Student: One isoleucine on this target, a TIGR04454 family lipoprotein from Leptospira, has binder side chains from different helices gathered around it. The target sequence, possibly a single domain, is: MKKSLILALALGLFLANCKSKVYTQEECESALASTFTQIEEEAKKNPAAAPVLAGLQQGKQKMIDQCMEGKFDPNCLKNAPGIAGIMGCVKK

The starting minibinder is: QSIDDLDDPDMLFIFSLFLFRDIVEHGFRDLANRLARVIADYMKSGDADRFMRRLKEIYREFEALQN

This is the structural model for those sequences.
């Protein structure tokens, strides 16, 4: 009994230390895909947009990770009509 | 949620990319180029407070242009 309780507590602590993903990689990538593509296309047409593309490339995985942690709702992002709608997708 | 309530530079950096998309879709080229400069300056300097202040100015200008 006592050794079984200790093992159960250790497993519980191990599981609590794993960051739960709220959304999948695929859901978050899909929700951001059109924005990534639009920035890439603009950078081809407008050299002044090169820093935005660099910022996207540097921050892309961090954005996806924050979505997977639940900081953004990927279905909300897909359906948002504009930047004001994107602000409503941020979770507290 | 208001942009003025966001004071996390990582969240505002993400927001800046979505804002850029919207500015381009509306055809505001001068504003889009200014936002690109704000992002470039942040990537070079790492000055988060300046970045956040300038980004919020760009957003307010974008809102003003839509009226």
């Amino acid at each position: 009994m006592k050794k079984s309780l200790i093992l159960a507590l250790a497993l519980g602590l191990f599981l609590a230390n794993c960051k739960s993903k709220v959304y999948t990689q695929e859901e978050c990538e899909s929700a951001l895909a059109s924005t990534f593509t639009q920035i890439e296309e603009e950078a081809k047409k407008n050299p002044a947009a090169a820093p935005v593309l660099a910022g996207l490339q540097q921050g892309k995985q961090k954005m996806i990770d924050q979505c997977m942690e639940g900081k953004f709702d990927p279905n909300c992002l897909k359906n948002a009509p504009g930047i004001a709608g994107i602000m409503g997708c941020v979770k507290k | 949620q208001s942009i003025d309530d966001l004071d996390d530079p990582d969240m505002l950096f993400i927001f800046s990319l979505f804002l850029f998309r919207d500015i381009v879709e509306h055809g505001f080229r001068d504003l889009a180029n200014r936002l690109a400069r704000v992002i470039a300056d942040y990537m070079k300097s790492g000055d988060a407070d300046r970045f956040m202040r300038r980004l919020k100015e760009i957003y307010r200008e974008f809102e003003a242009l839509q009226n």

How do they fit together?

Tutor: Every structure and outcome here is a computational prediction, and none comes from an assay. That isoleucine is the target's Ile83, met by binder helices 1 and 3. Helix 1 lies along a largely hydrophobic surface, while helix 2 reaches the target's Asn46 to Gly55 stretch. Each variant is compared with the template, the best design so far.

Student: Take valine in place of Leu6, leucine in place of Asp10 and glycine in place of Leu17. Leu6 grazes target Met87, Asp10 forms a salt bridge with target Lys62, and Leu17 rests on target Leu56 and Met63.

Tutor: Together they are predicted to be neutral, so the template stays. Val6 has no steady contact, Leu10 meets target Gln66, and Gly17 hardly reaches the target. New packing by the binder's Ile3 and Phe13 may offset the losses.

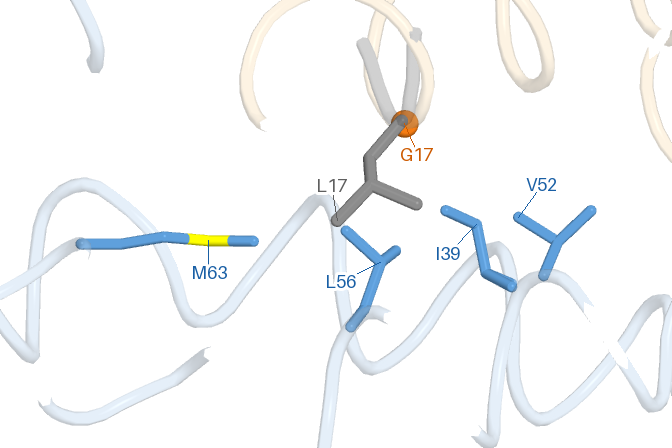
Glycine in place of Leu17, with the old side chain gray, the new residue orange, and target Ile39, Val52, Leu56 and Met63 blue. Only one of the repeated predictions is pictured each time, with dashes for its possible hydrogen bonds; only those that persist from model to model count as bonds in the text.

Student: What about lysine in place of Leu19, which leans on target Ile83 from helix 1?

Tutor: Predicted binding is about the same. Lys19 only brushes that isoleucine, suggesting the leucine's contact is dispensable.

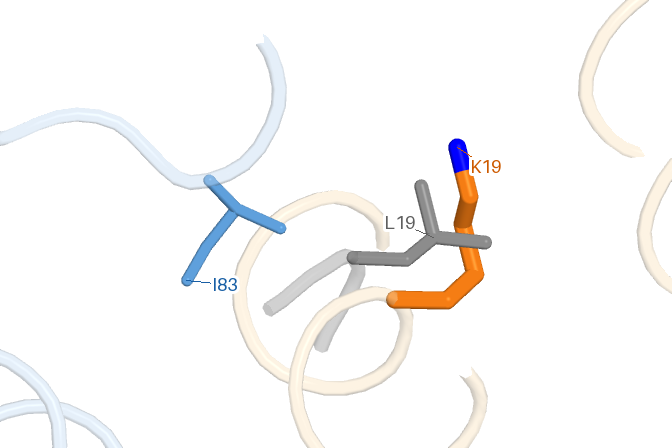
Lysine in place of Leu19, beside target Ile83.

Student: Consider glutamate in place of Asp22, glycine in place of Ala32 and glutamate in place of Arg60. Only Asp22 has steady contacts, lying against target Gly82 and Ile83 and hydrogen bonding to the latter's backbone.

Tutor: This variant is predicted to bind better and becomes the template. Glu22 keeps the packing without the hydrogen bond, Gly32 and Glu60 stay off the target, and the binder's Leu6 gains target Val90. These contacts don't clearly explain the gain, and no single mutation can take the credit.

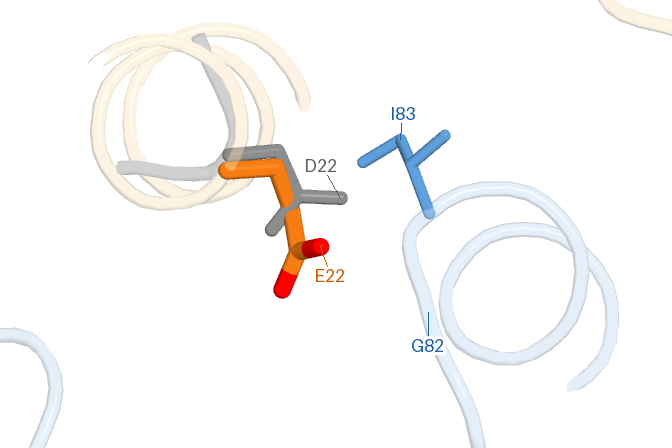
Glutamate in place of Asp22, with target Gly82 and Ile83.

Student: And methionine in place of Leu6, leucine in place of Glu22 and methionine in place of Ala36? The first two have the contacts just described, and Ala36, in helix 2, skims the target around Ala49 and Val52.

Tutor: The calculation shows no real preference. Met6 adds target Met87, Leu22 adds target Ile86, and Met36 settles onto target Ala49 and Val52. Losses elsewhere, including the binder's Leu17 leaving target Met63, may cancel the extra hydrophobic contact.

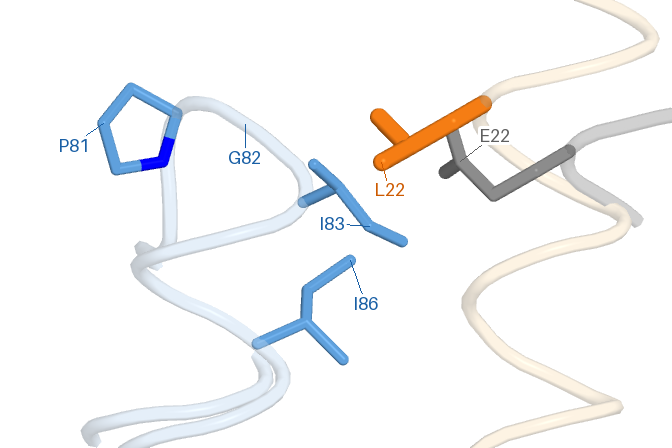
Leucine in place of Glu22, near target Pro81, Gly82, Ile83 and Ile86.

Student: Ile14, in helix 1, sits against target Met63 and Phe72. What happens with lysine in place of Ile14?

Tutor: It is predicted to be neutral. Lys14 keeps both partners and hydrogen bonds to target Gln66, though the binder's Met11 loses some packing. Lysine's hydrocarbon stem probably stands in for isoleucine while its amine finds a polar partner.

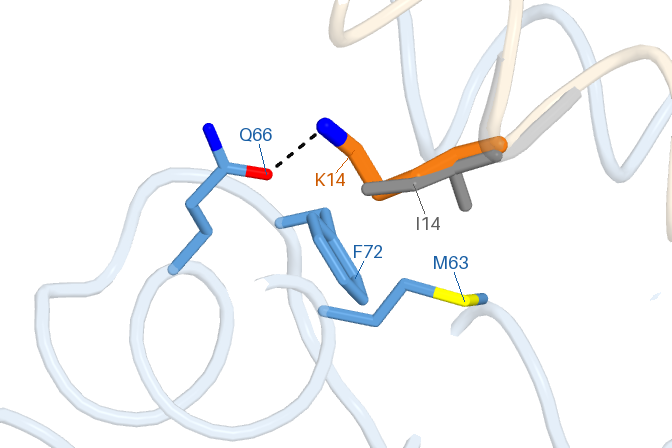
Lysine in place of Ile14, among target Met63, Gln66 and Phe72.

Student: Suppose we have leucine in place of Phe15, phenylalanine in place of Tyr59 and alanine in place of Phe62. All the original rings touch target Ile83, and Phe15 and Tyr59 also reach target Met87.

Tutor: Computed binding changes little. Leu15 lies on target Met87 and Val90, Phe59 adds target Ile86, and Ala62 still meets target Ile83. New hydrogen bonds from the binder's Arg21 and Gln66 to the target backbone may compensate for the lost bulk.

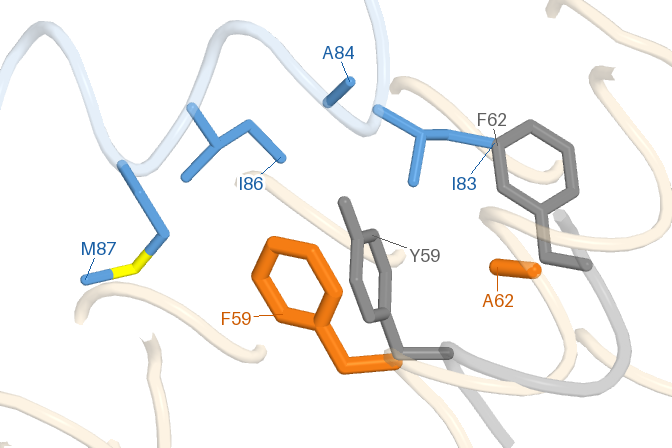
Phenylalanine in place of Tyr59 and alanine in place of Phe62, with target Ile83, Ala84, Ile86 and Met87.

Student: How about phenylalanine in place of Met11, aspartate in place of Glu25 and isoleucine in place of Ala36? Met11 contacts target Lys71, Phe72 and Val90, Glu25 grazes target Gln38, and Ala36 skims the patch around target Ala49.

Tutor: The set is neither favored nor disfavored by the calculation. Phe11 trades target Lys71 for Met87, Asp25 hydrogen bonds to target Gln38, and Ile36 rests on target Ala49. Neither variant with more bulk at position 36 shows a net gain, though both carry other mutations.

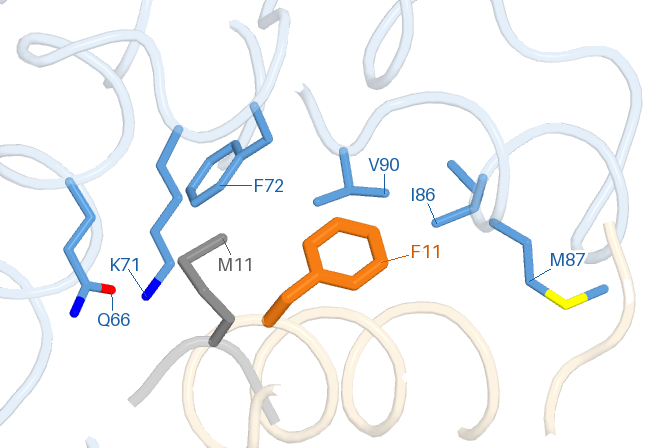
Phenylalanine in place of Met11, with target residues including Lys71, Phe72, Met87 and Val90.

Student: In helix 2, Ala40 presses on target Pro51. What does glycine in place of Ala40 do?

Tutor: It is favored by the calculation and joins the template. Gly40 makes only faint contact with the proline, and nothing else is gained. Removing the methyl group might ease a tight approach between helices, but the contacts don't establish that.

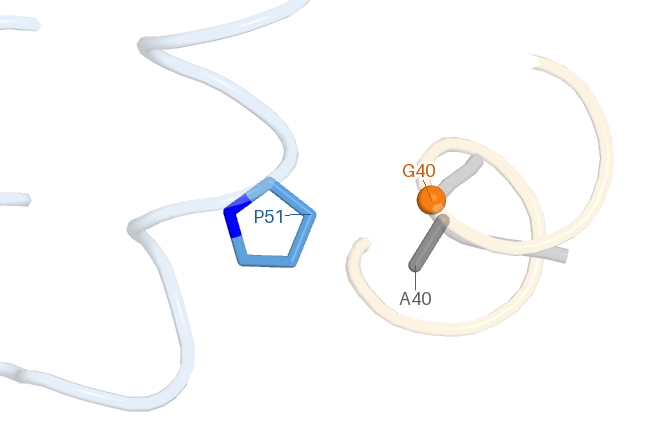
Glycine in place of Ala40, opposite target Pro51.

Student: And tyrosine in place of Ser2, which just brushes target Met87 from the binder's N-terminal loop?

Tutor: That variant is predicted to bind worse, so serine stays. The ring does pack against the methionine, which leaves the decline unexplained. Added contact needn't mean a better design.

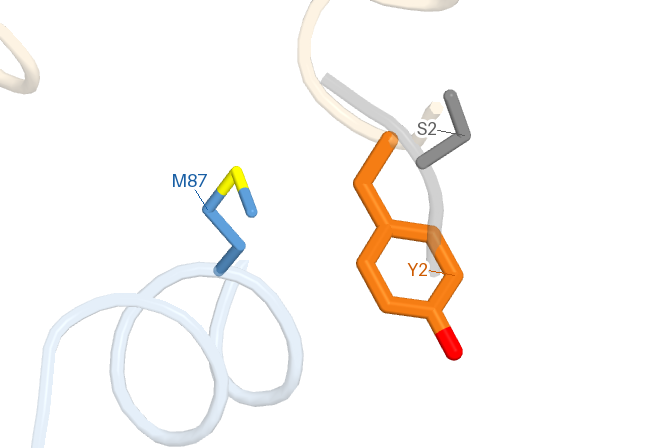
Tyrosine in place of Ser2, near target Met87.

Student: Phe18, in helix 1, nestles among target Leu32, Thr35, Leu77 and Ile86. What about threonine in place of Phe18?

Tutor: It is predicted to be strongly deleterious. Of those target partners, Thr18 keeps only Ile86. The binder's Leu17 also loses target Ile39 and Met63, and its Arg21 loses a hydrogen bond to target Thr35. The ring likely fills a hydrophobic pocket that a short, polar side chain cannot span, and helps position its neighbors.

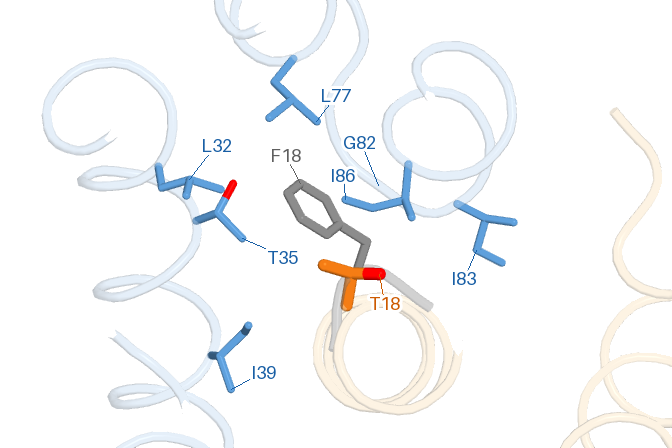
Threonine in place of Phe18, with target residues including Leu32, Thr35, Leu77 and Ile86.

Student: What of isoleucine in place of Val24, which touches target Glu42?

Tutor: Binding is predicted to stay about level. Ile24 meets the same glutamate, so the extra carbon apparently finds nothing useful to cover.

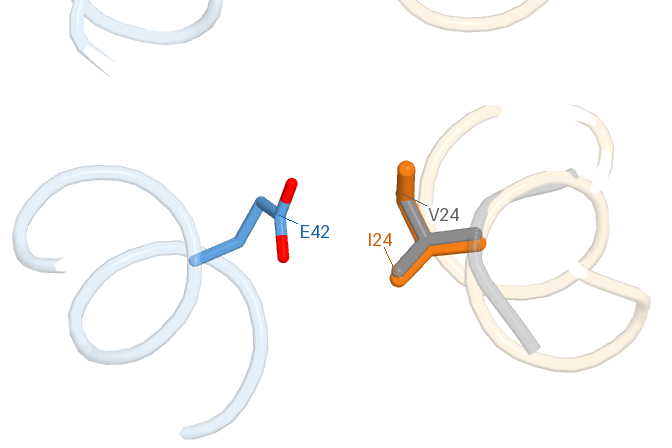
Isoleucine in place of Val24, beside target Glu42.

Student: Asn33, in helix 2, hydrogen bonds to target Asn46 and lies against target Ala48. How does aspartate in place of Asn33 fare?

Tutor: The prediction is neutral. Both contacts persist, probably because aspartate has a similar shape and can still accept a hydrogen bond.

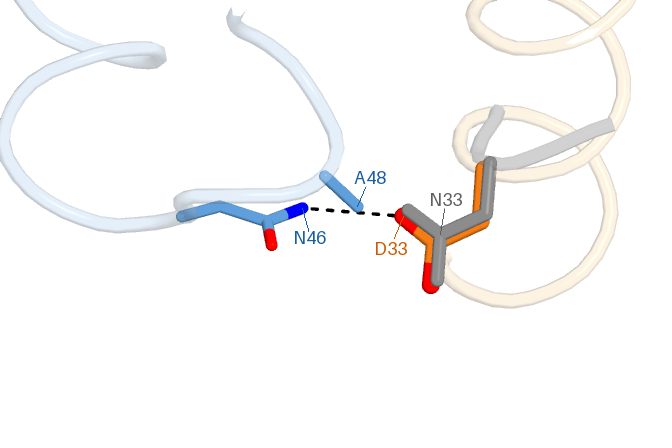
Aspartate in place of Asn33, with target Asn46 and Ala48.

Student: Take asparagine in place of Gln1, alanine in place of Glu25 and tyrosine in place of Phe62. Gln1 rests on target Met87, Glu25 grazes target Gln38, and Phe62 leans on target Ile83.

Tutor: The calculation rates this about equal to the template. Asn1 and Tyr62 keep only glancing contact, and Ala25 has no steady partner. Those contacts may matter little, or new ones from the binder's Asp10 and Phe13 may make up for them.

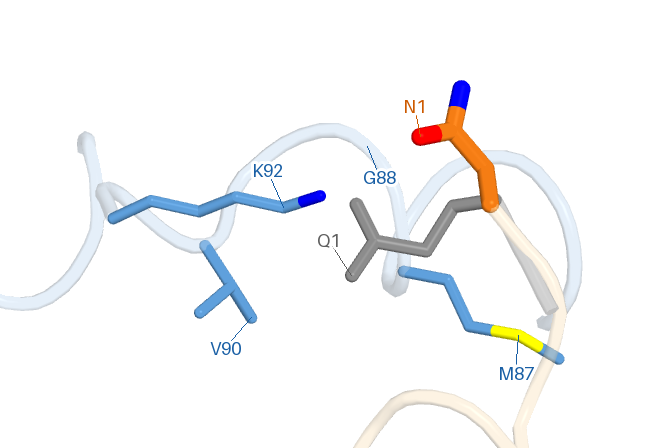
Asparagine in place of Gln1, near target Met87, Gly88, Val90 and Lys92.

Student: Phe20, in helix 1, lies across target Glu42, Ala49 and Val52. What happens with arginine in place of Phe20?

Tutor: It is disfavored by the calculation. Arg20 forms a salt bridge with the glutamate but gives up the ring's packing. An ion pair competing with water probably cannot repay the lost nonpolar contact.

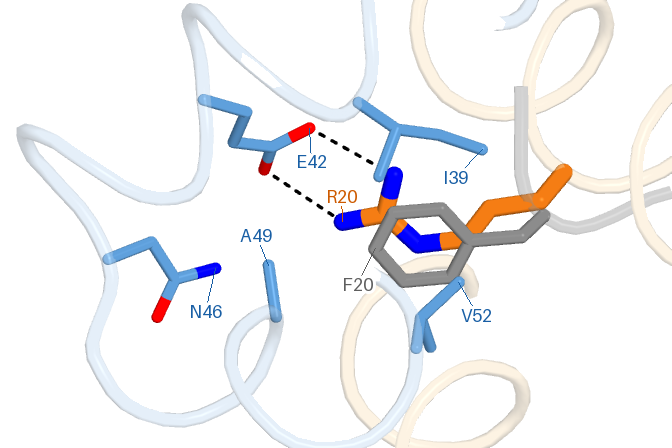
Arginine in place of Phe20, among target Ile39, Glu42, Asn46, Ala49 and Val52.

Student: And methionine in place of Glu63, in helix 3, at the fringe of target Ile83?

Tutor: This mutation is predicted to be beneficial and is carried forward. Met63 itself still scarcely reaches the isoleucine. The new contacts are in the binder's N-terminal loop, which engages target Lys91 through a Ser2 backbone hydrogen bond, an Asp5 salt bridge and Leu6 packing. Removing a charge near a hydrophobic patch may help, but the link to the loop is unclear.

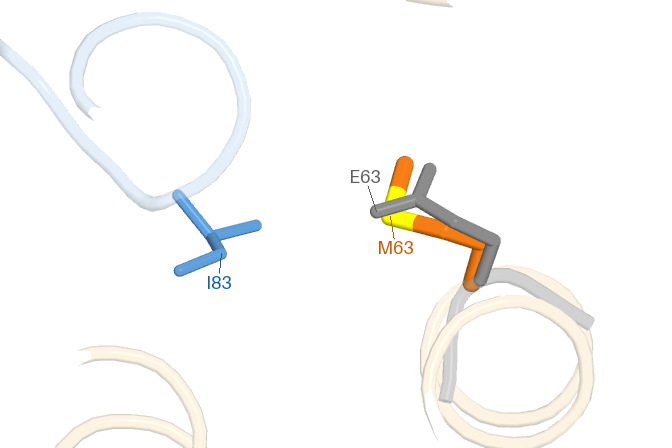
Methionine in place of Glu63, near target Ile83.

Student: In this template Phe20 touches target Ile39, Glu42, Ala49 and Val52. What about tryptophan in place of Phe20?

Tutor: The variant is predicted to bind worse. Trp20 keeps those partners and adds target Ala43, but the binder's loop loses its hydrogen bond and salt bridge to target Lys91. The larger ring may shift how the binder sits. Taken with arginine, this suggests the site suits a nonpolar group of phenylalanine's size.

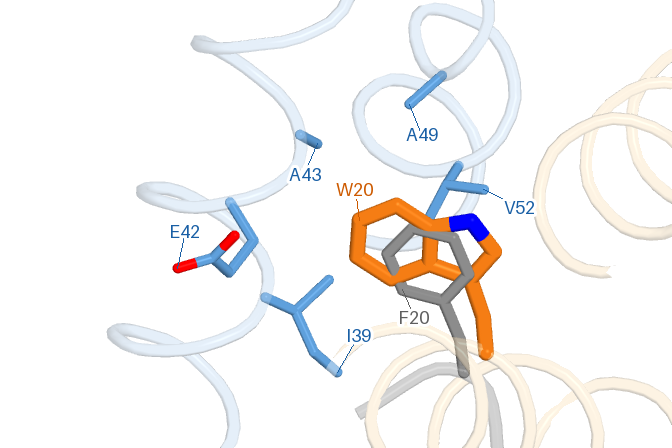
Tryptophan in place of Phe20, among target Ile39, Glu42, Ala43, Ala49 and Val52.

Student: Consider leucine in place of Ile14, glutamine in place of Glu22 and valine in place of the binder's Ile39. Ile14 contacts target Met63 and Phe72, Glu22 meets target Ile83, and binder Ile39 meets target Val52.

Tutor: Their combined effect is predicted to be neutral. Leu14 adds target Val90, Gln22 holds the same partner, and Val39 draws back to a light touch. Such conservative swaps seem to preserve the overall fit.

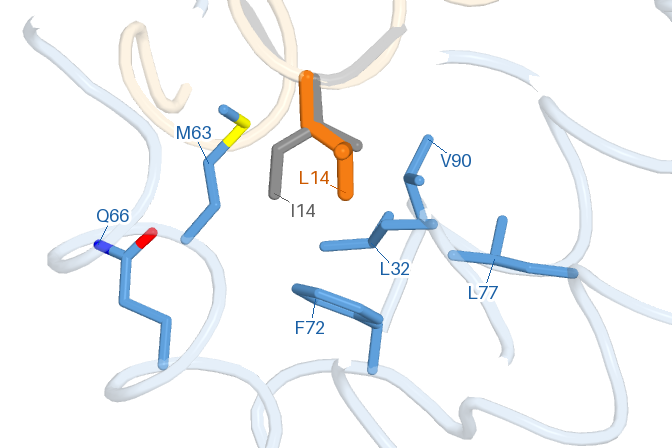
Leucine in place of Ile14, with target residues including Met63, Phe72 and Val90.

Student: Asp10 now has a salt bridge with target Lys62 and a hydrogen bond to target Gln66. What does glycine in place of Asp10 do?

Tutor: Predicted binding hardly moves. Both interactions vanish, and Gly10 merely grazes the glutamine. They are probably worth little more than the interactions those polar groups make with water.

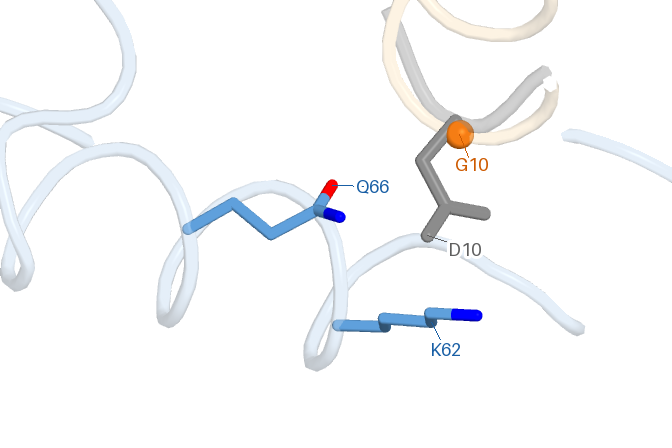
Glycine in place of Asp10, with target Lys62 and Gln66.

Student: And leucine in place of Ile3, which rests on target Met87 from the N-terminal loop?

Tutor: That is predicted to be deleterious. Leu3 touches the same methionine, so the contacts offer no explanation, although isoleucine's branching might suit the loop better.

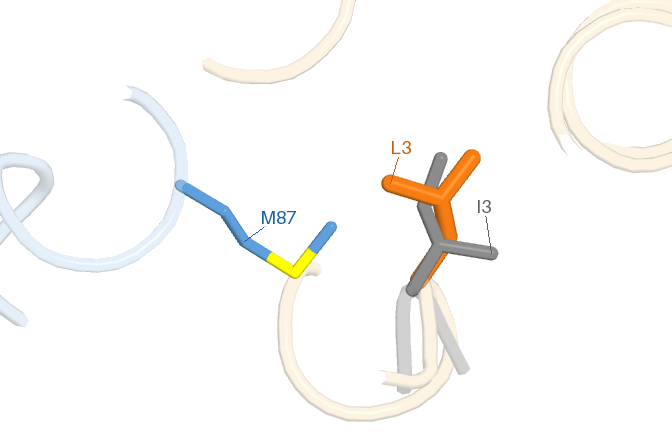
Leucine in place of Ile3, beside target Met87.

Student: Which design comes out best overall?

Tutor: The one with glutamate in place of Asp22, glycine in place of Ala32, glycine in place of Ala40, glutamate in place of Arg60 and methionine in place of Glu63. It is predicted to bind far better than the start, with a confidently modelled interface. Its sequence is: QSIDDLDDPDMLFIFSLFLFREIVEHGFRDLGNRLARVIGDYMKSGDADRFMRRLKEIYEEFMALQN

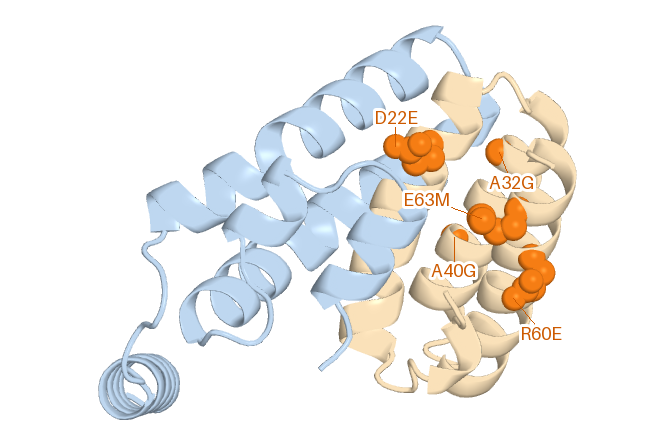
The whole final complex, with the target pale blue, the binder pale orange and side chains that differ from the start as orange spheres.

Student: So what does this target want from a binder?

Tutor: The predictions favor a hydrophobic face on helix 1, with Phe18 in the pocket formed by target Leu32, Thr35, Leu77 and Ile86, and Phe20 over target Ile39, Ala49 and Val52. The binder's Met11, Ile14, Phe15 and Tyr59 extend that surface toward target Phe72, Ile83 and Met87, with more freedom of side chain. Around the edge, the calculation prefers glycine at binder position 40, methionine over glutamate at 63, and Glu22, Gly32 and Glu60 as a set. The salt bridge from binder position 10 appears optional.

The predictions argue against a small polar residue at binder position 18, arginine or tryptophan at 20, tyrosine at 2 and leucine at 3. Above all, they favor keeping Phe18 and Phe20 seated on their nonpolar patches.